# Fitting a minibinder to a Xanthocytophaga sigma-70 factor

How do you cover a long, greasy helical surface that has charged and hydrogen-bonding groups along its edge? That was the problem posed by this site on an RNA polymerase sigma-70 factor from Xanthocytophaga. All structures and outcomes here were computed, and none was measured in an assay.

Target sequence (possibly a single domain): MKKVNSDAVETLFKQYHKELCRWAYTFVRDKEQAQDIVQEVFLKLWKNREELDWGEQLRSYLYKSTTHVSLNHLERFQKKRTIHQYIQQSNDFVSNDTTDRVLFNELHEKVQQAIDNLPPKCKVIYLLSRQEGLKYQQIAEQLDLSVKTVENQMGIALEKLRIALKPYLSKEFLISILLLVVSWITEKV

Starting 67-residue binder: SSDELDKIFSELFEKLKEKRETAEDPVEFLRVAMSLAKLYIKFLKNGKLTPEEKEKLKKIKKDIDKL

Structure prediction before any mutation:
């Protein structure tokens, strides 16, 4: 009864589509790419539906598949990164010019930029560790890598992040944030 | 009380300052630092924190300890 298997895939699509798109978005930071990634995942699920264990590990399969497809898309994007990144980062005229949160918004954007600029494998490994809380052994299993490769990639990610964010880690910058907060209080009656 | 919150914020900023030297992940450090600073500004504006904001402060305390 192949129609029953078709209904099962459609049911899973309705159930998981939204959360898998959010998951893919954490890697690619592009709504259309995230939707394409999830569509590809479900096409693969449909193609392999007779070989799947429909039991307790299906959610894990969907997340693992989404992570792998996301990594593949990131590797393609890295070759066209300059054009795509320029388009996504072309908000030179931010409209927050009158608010009291300009510094925090800039810092949030710089942090996100630093993560987005990581090489694809570094980026995926970093996000799996920090956003999903996966241990290195779990990341290695999910990406079909050795634990040593995961450790090396994480080390590279942390070094690149440290270099990119160095101005915001300085003692002078942190003191400046604190002085700004104190000055705001003393100027307010 | 407002005096207790002042002491809590002071202690957390000192812990965060110490963690700057030892934190492995600069993104985690900066996110926690920004969260604490933003919550402190709300406290200074309002003189108090809502129950939800007090829960955020407890979470920030745990996040600092993890750095």
């Amino acid at each position: 009864m192949k129609k029953v298997n078709s209904d099962a895939v459609e049911t899973l699509f309705k159930q998981y589509h939204k959360e898998l798109c959010r998951w893919a978005y954490t890697f690619v930071r592009d709504k259309e790419q995230a939707q394409d990634i999830v569509q590809e995942v479900f096409l693969k699920l449909w193609k392999n539906r007779e070989e799947l264990d429909w039991g307790e590990q299906l959610r894990s399969y969907l997340y693992k598949s989404t992570t792998h497809v996301s990594l593949n898309h990131l590797e393609r994007f890295q070759k066209k990164r300059t054009i795509h990144q320029y388009i996504q980062q072309s908000n030179d005229f931010v409209s927050n010019d009158t608010t009291d949160r300009v510094l925090f918004n800039e810092l949030h954007e710089k942090v996100q930029q630093a993560i987005d600029n990581l090489p694809p494998k570094c980026k995926v490994i970093y996000l799996l560790s920090r956003q999903e809380g996966l241990k290195y052994q779990q990341i290695a299993e999910q990406l079909d890598l050795s634990v040593k490769t995961v450790e090396n990639q994480m080390g590279i990610a942390l070094e690149k992040l440290r270099i990119a964010l160095k101005p915001y880690l300085s003692k002078e910058f942190l003191i400046s944030i604190l002085l700004l907060v104190v000055s705001w209080i003393t100027e307010k009656v | 009380s407002s005096d207790e919150l002042d002491k809590i914020f002071s202690e957390l900023f000192e812990k965060l300052k110490e963690k700057r030297e030892t934190a492995e992940d600069p993104v985690e450090f900066l996110r926690v630092a920004m969260s604490l600073a933003k919550l402190y500004i709300k406290f200074l504006k309002n003189g108090k924190l809502t129950p939800e904001e007090k829960e955020k402060l407890k979470k920030i305390k745990k996040d600092i300890d993890k750095l």

Target residues mentioned below are all numbered above 100; lower numbers belong to the binder. Binder helix 2 lay along the target's hydrophobic face, helix 1 reached the stretch from L169 to L178, and the loop between them met Y126, R130 and R162. Each mutant was made from, and compared with, the best design so far, called the reference.

## F13W

F13W ranked better and became the reference. Both rings at this helix 1 position packed against target L178. Tryptophan offers more nonpolar surface, which may have helped, but its partner was unchanged, so the contacts alone did not explain the gain.

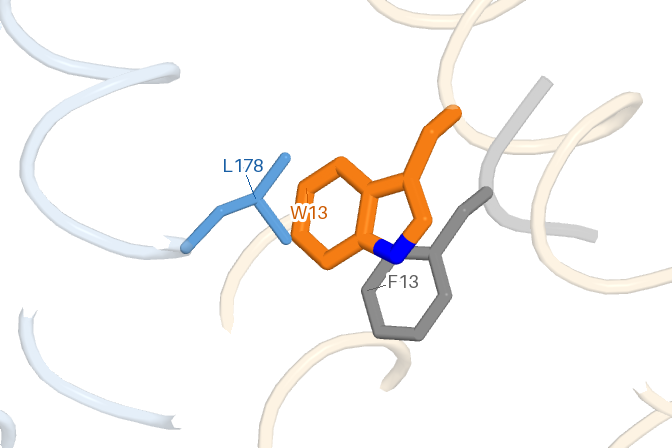
F13W beside target L178, with the old side chain gray, the new one orange and target residues blue. Each close-up shows one of several predicted models, with close polar atoms joined by dashes; the text counts only contacts that most of the models share.

## F29W

F29W was predicted to bind worse and was dropped. Either ring on helix 2 lay against target L169 and L174, while farther along, binder Y40 lost L178 and K45 lost I185. The larger indole may have nudged the helix without finding a new partner.

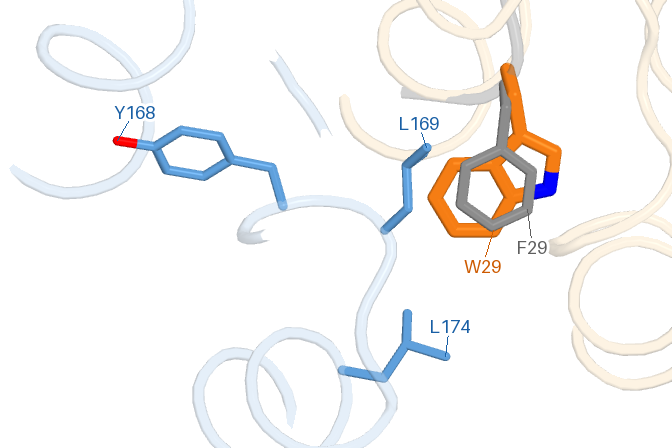
F29W with target Y168, L169 and L174.

## D25Y

D25Y ranked far worse and was discarded. In the binder's loop, aspartate had hydrogen-bonded to target Y126, formed a salt bridge with R130 and rested against L158. The mutant could not be placed reliably on the target, plausibly because tyrosine removed the negative charge and added bulk.

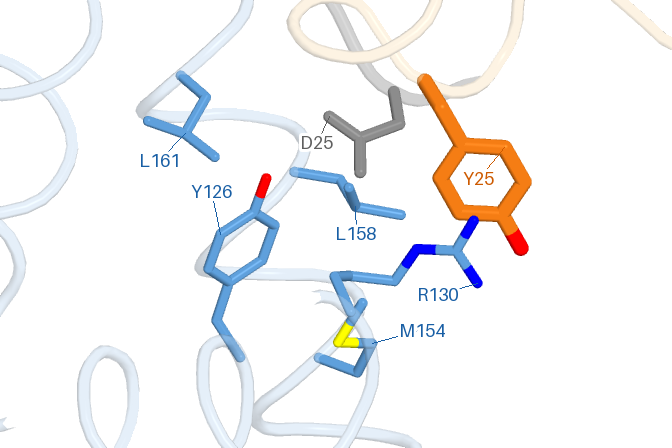
D25Y with target Y126, R130, M154, L158 and L161.

## V27A

V27A was expected to reduce affinity, so valine stayed. Near the start of helix 2, it had nestled among target V111, I115 and L161. Alanine only grazed them, and its lone methyl group probably left this hydrophobic pocket underfilled.

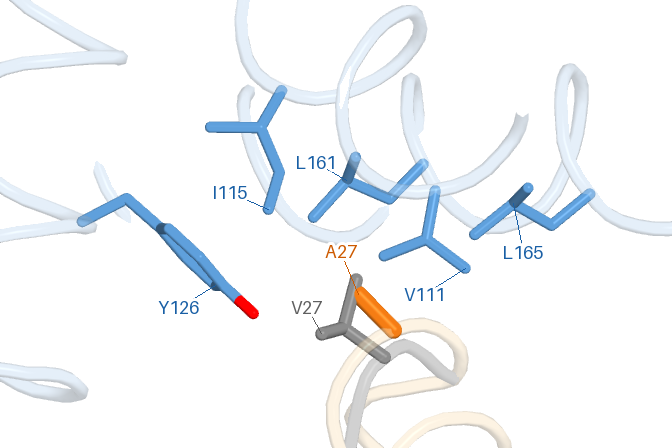
V27A among target V111, I115, Y126, L161 and L165.

## K17Y/Y40L

K17Y/Y40L was superior by the score, and both mutations were carried forward. On helix 1, K17 had only brushed target L174, whereas tyrosine lay against K171 and L174. On helix 2, position 40 traded L178 for V181, and binder M34 picked up I177. Either a broader ring at 17 or a more compact hydrophobe at 40 could have helped; this mutant could not separate them.

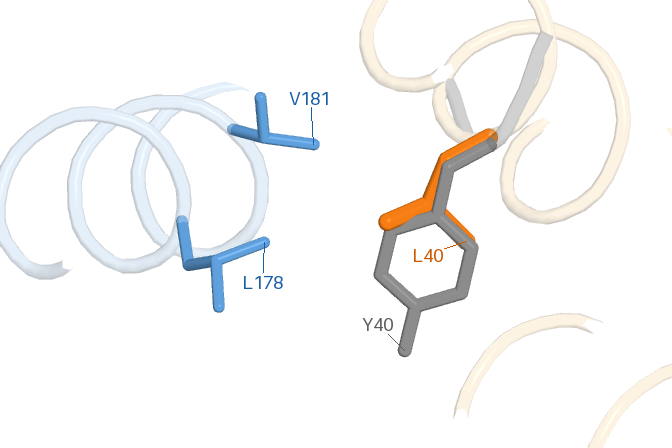
The Y40L mutation with target L178 and V181.

## W13F/R31K

W13F/R31K ranked worse and was not kept. In this reference W13 touched target I177 and L178, and phenylalanine retained only L178. On helix 2, R31 had skimmed V111, I115 and Q131, while lysine found no lasting partner. Both mutations gave up contact, so neither could be blamed alone.

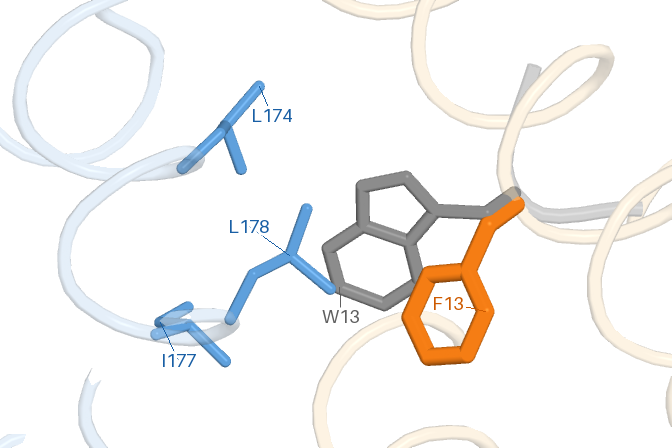
The W13F mutation with target L174, I177 and L178.

## V27F

V27F was predicted to bind far worse and was rejected. Valine had fitted against target V111, I115, Y126 and L161, but phenylalanine left the binding mode uncertain. Together with V27A, this suggested a pocket of limited size, too roomy for a methyl group and too tight for a phenyl ring.

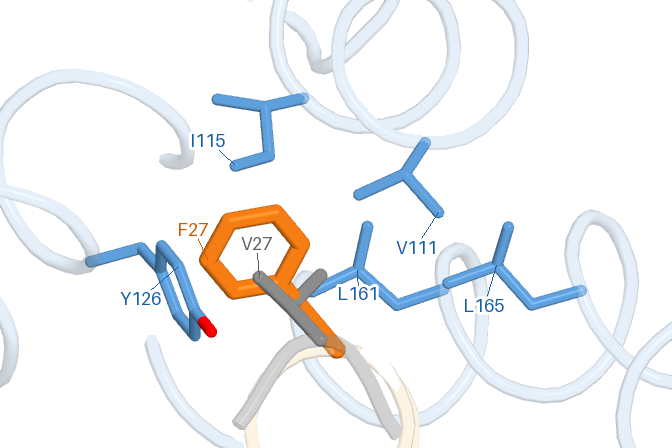
V27F among target V111, I115, Y126, L161 and L165.

## W13F

W13F alone was inferior by the score, and tryptophan remained. Phenylalanine held neither target I177 nor L178 consistently, and binder M34 and L40 lost I177 and V181, respectively. The reversion was thus costly without R31K, which supported the idea that the larger ring helped seat the binder here.

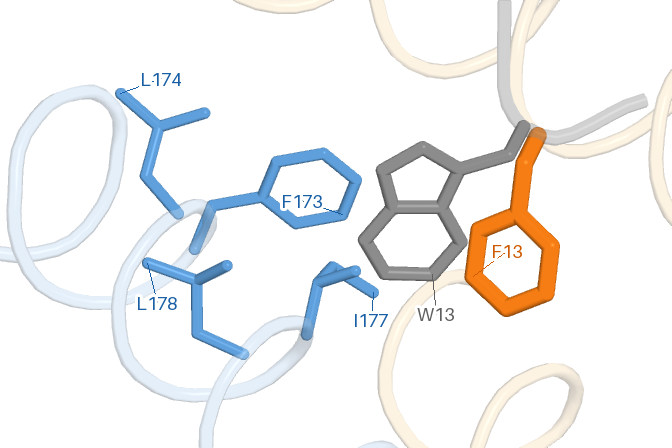
W13F with target F173, L174, I177 and L178.

## M34K

M34K ranked about the same and was not adopted. Midway along helix 2, methionine had touched target F104, L107 and I177, while lysine kept only F104. Its flexible carbon chain may have stood in for methionine with the charge pointing away, and the lost contacts apparently mattered little.

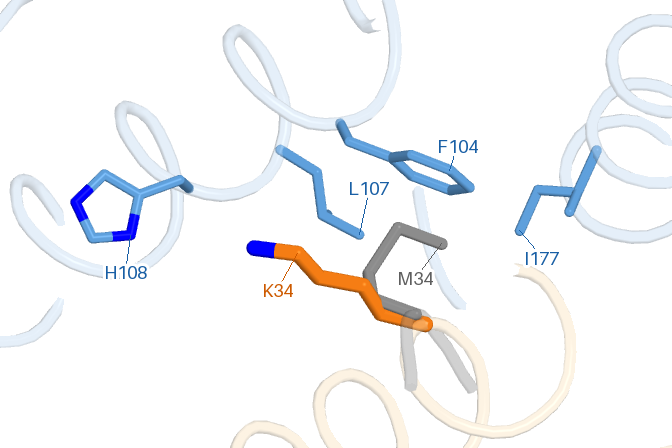
M34K with target F104, L107, H108 and I177.

## Y17K/K54E

Y17K/K54E left predicted affinity about unchanged, so the reference stood. Lysine at 17 gave up tyrosine's packing on target K171 and only grazed L174. Position 54, on helix 3, had no persistent target contact with either charge. This hinted that Y40L had mattered more in the earlier pair, although K54E could have masked a loss.

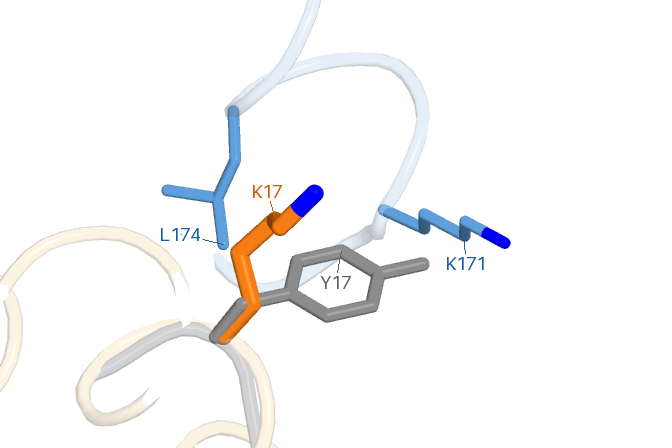
The Y17K mutation with target K171 and L174.

## D25H

D25H was expected to reduce affinity sharply and was discarded. As with tyrosine, no trustworthy complex emerged. Histidine can form hydrogen bonds, but it cannot replace a carboxylate opposite target R130. Both replacements were also larger rings, so lost charge and crowding near Y126 and L158 remained equally plausible causes.

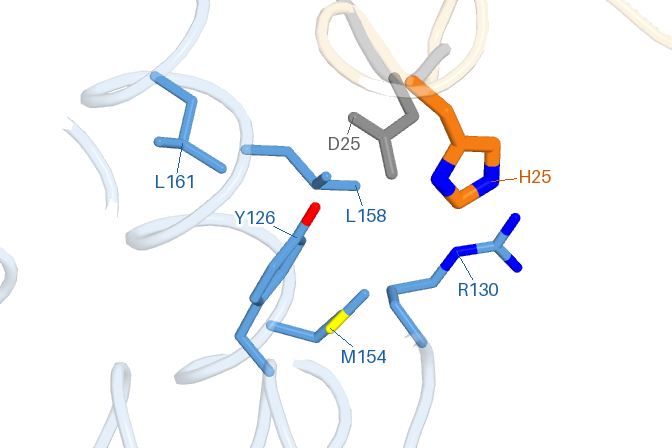
D25H with target Y126, R130, M154, L158 and L161.

## F29W with Y17 and L40 present

F29W ranked worse in this background too, and phenylalanine stayed. The ring again kept target L169 and L174, but this time binder R20 lost L174 and M34 lost I177. In both backgrounds, the extra bulk seemed to disturb packing elsewhere.

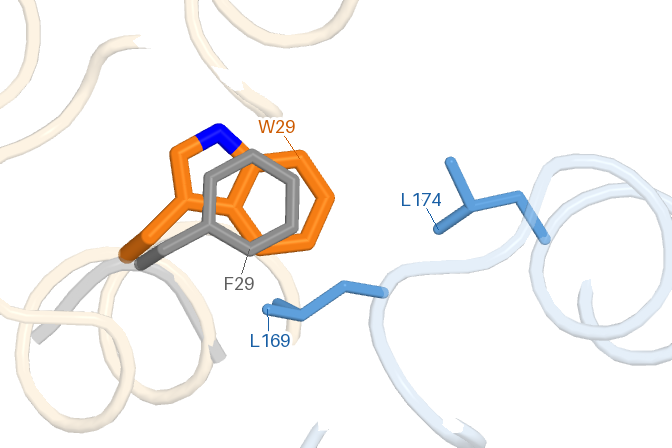
F29W with target L169 and L174.

## M34Y

M34Y was predicted to bind worse and was set aside. Tyrosine kept target F104 but lost L107 and I177, and binder E24 lost a salt bridge to R130. Lysine had shed the same hydrophobic partners without penalty, so the rigid, bulky ring was a likelier cause than those missing contacts.

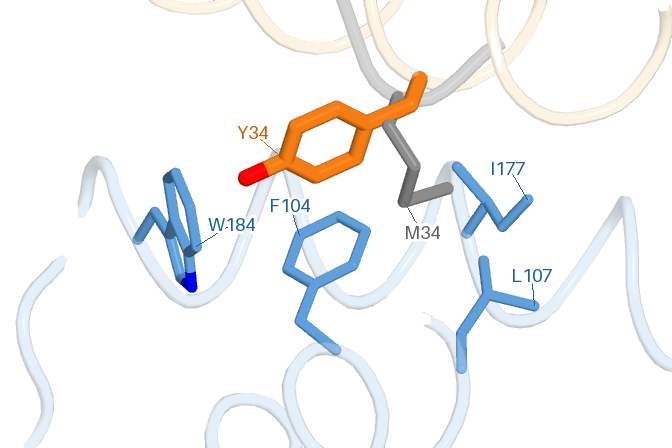
M34Y with target F104, L107, I177 and W184.

## L44Y

L44Y ranked about level with the reference and was not retained. Both side chains, toward the far end of helix 2, touched target I185, although binder M34 lost I177. There appeared to be room for a ring here, but nothing extra for it to grip.

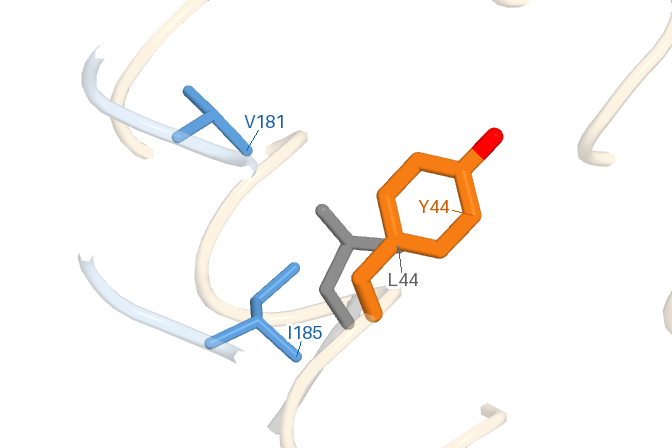
L44Y with target V181 and I185.

## R20V

R20V was expected to enhance affinity and became the reference. Arginine on helix 1 had been touching only target L174, whereas valine packed against L169, S170, K171 and L174. Binder Y17 also gained I175 and L30 gained V111, though other contacts went, including the E24 salt bridge to R130. A short, neutral side chain probably sat closer to this target loop and avoided placing a positive charge near K171.

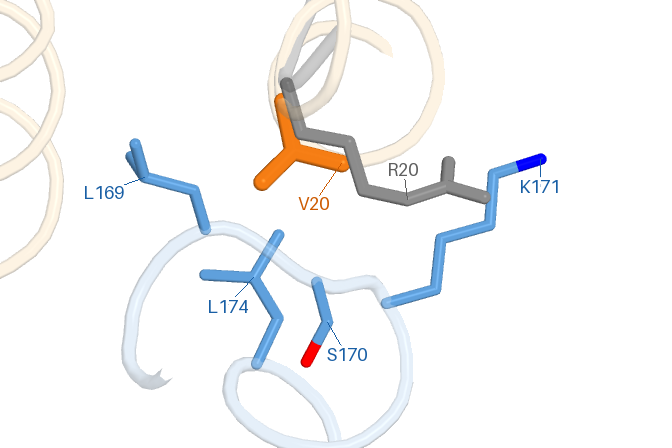
R20V with target L169, S170, K171 and L174.

## A23V

A23V made no appreciable difference to predicted binding, so alanine stayed. This binder loop residue hydrogen-bonded to target R162 through its backbone, which either amino acid could do. Binder P26 regained L165 without an evident benefit.

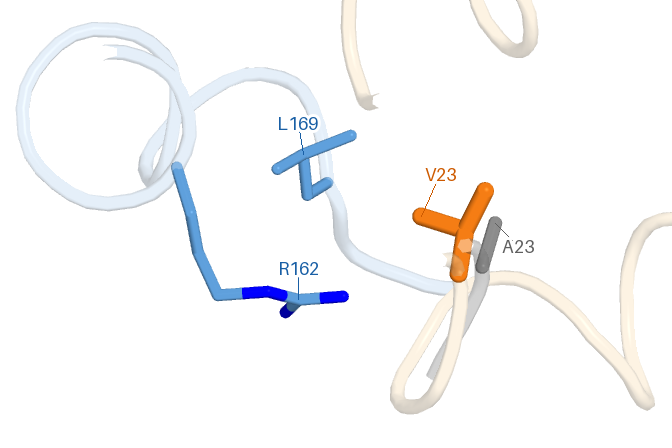
A23V near target R162 and L169, with the old binder laid onto the new pose.

## K42N

K42N was comparable by the score and was not carried forward. Neither side chain at this helix 2 position engaged the target steadily, which probably explained why removing the charge mattered so little.

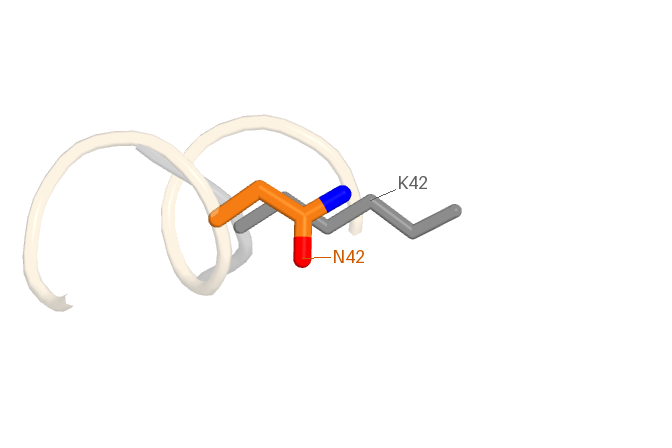
K42N, with the old binder laid onto the new pose and no target residue close enough to draw.

## The resulting design

The best design was the R20V mutant, which carried F13W/K17Y/R20V/Y40L relative to the start. It ranked far better than the starting binder, and its interface was predicted with confidence.

Final sequence: SSDELDKIFSELWEKLYEKVETAEDPVEFLRVAMSLAKLLIKFLKNGKLTPEEKEKLKKIKKDIDKL

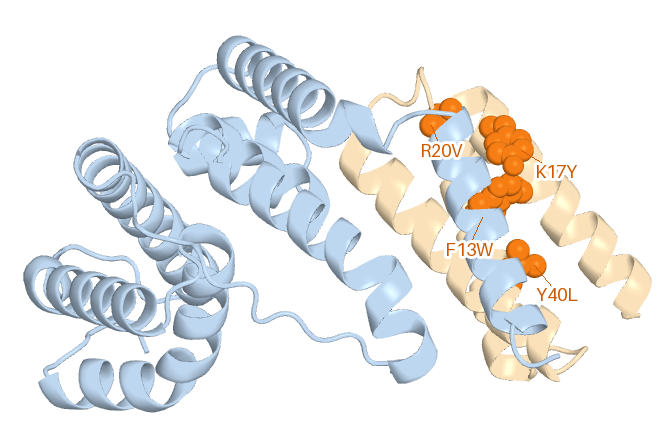
The whole final complex, with the target pale blue, the binder pale orange and side chains that differ from the start as orange spheres.

## What this target wants from a binder

The predictions favored hydrophobic side chains matched in size to their sites, plus an acidic anchor in the loop. Binder D25, facing target Y126 and R130, and V27, among V111, I115 and L161, were the most sensitive positions tested. The preferred choices were a small carboxylate at 25 and a compact, branched hydrophobe at 27.

On helix 1, the models favored tryptophan at 13, against target L174, I177 and L178, and valine over arginine at 20, against the L169 and S170 loop. Y17 and L40 were favored as a pair, with indirect evidence pointing more to L40, beside target V181.

On helix 2, the predictions preferred phenylalanine to tryptophan at 29 and a flexible chain to tyrosine at 34. Binder P26, L30, A37, K38, I41 and K45 also lined the interface, but were never varied. The substitutions tried at 23, 42 and 44 were tolerated without gain.

The changes to avoid, by these predictions, were rings at 25 or 27, alanine at 27, extra bulk at 29 or 34, and a return to phenylalanine at 13.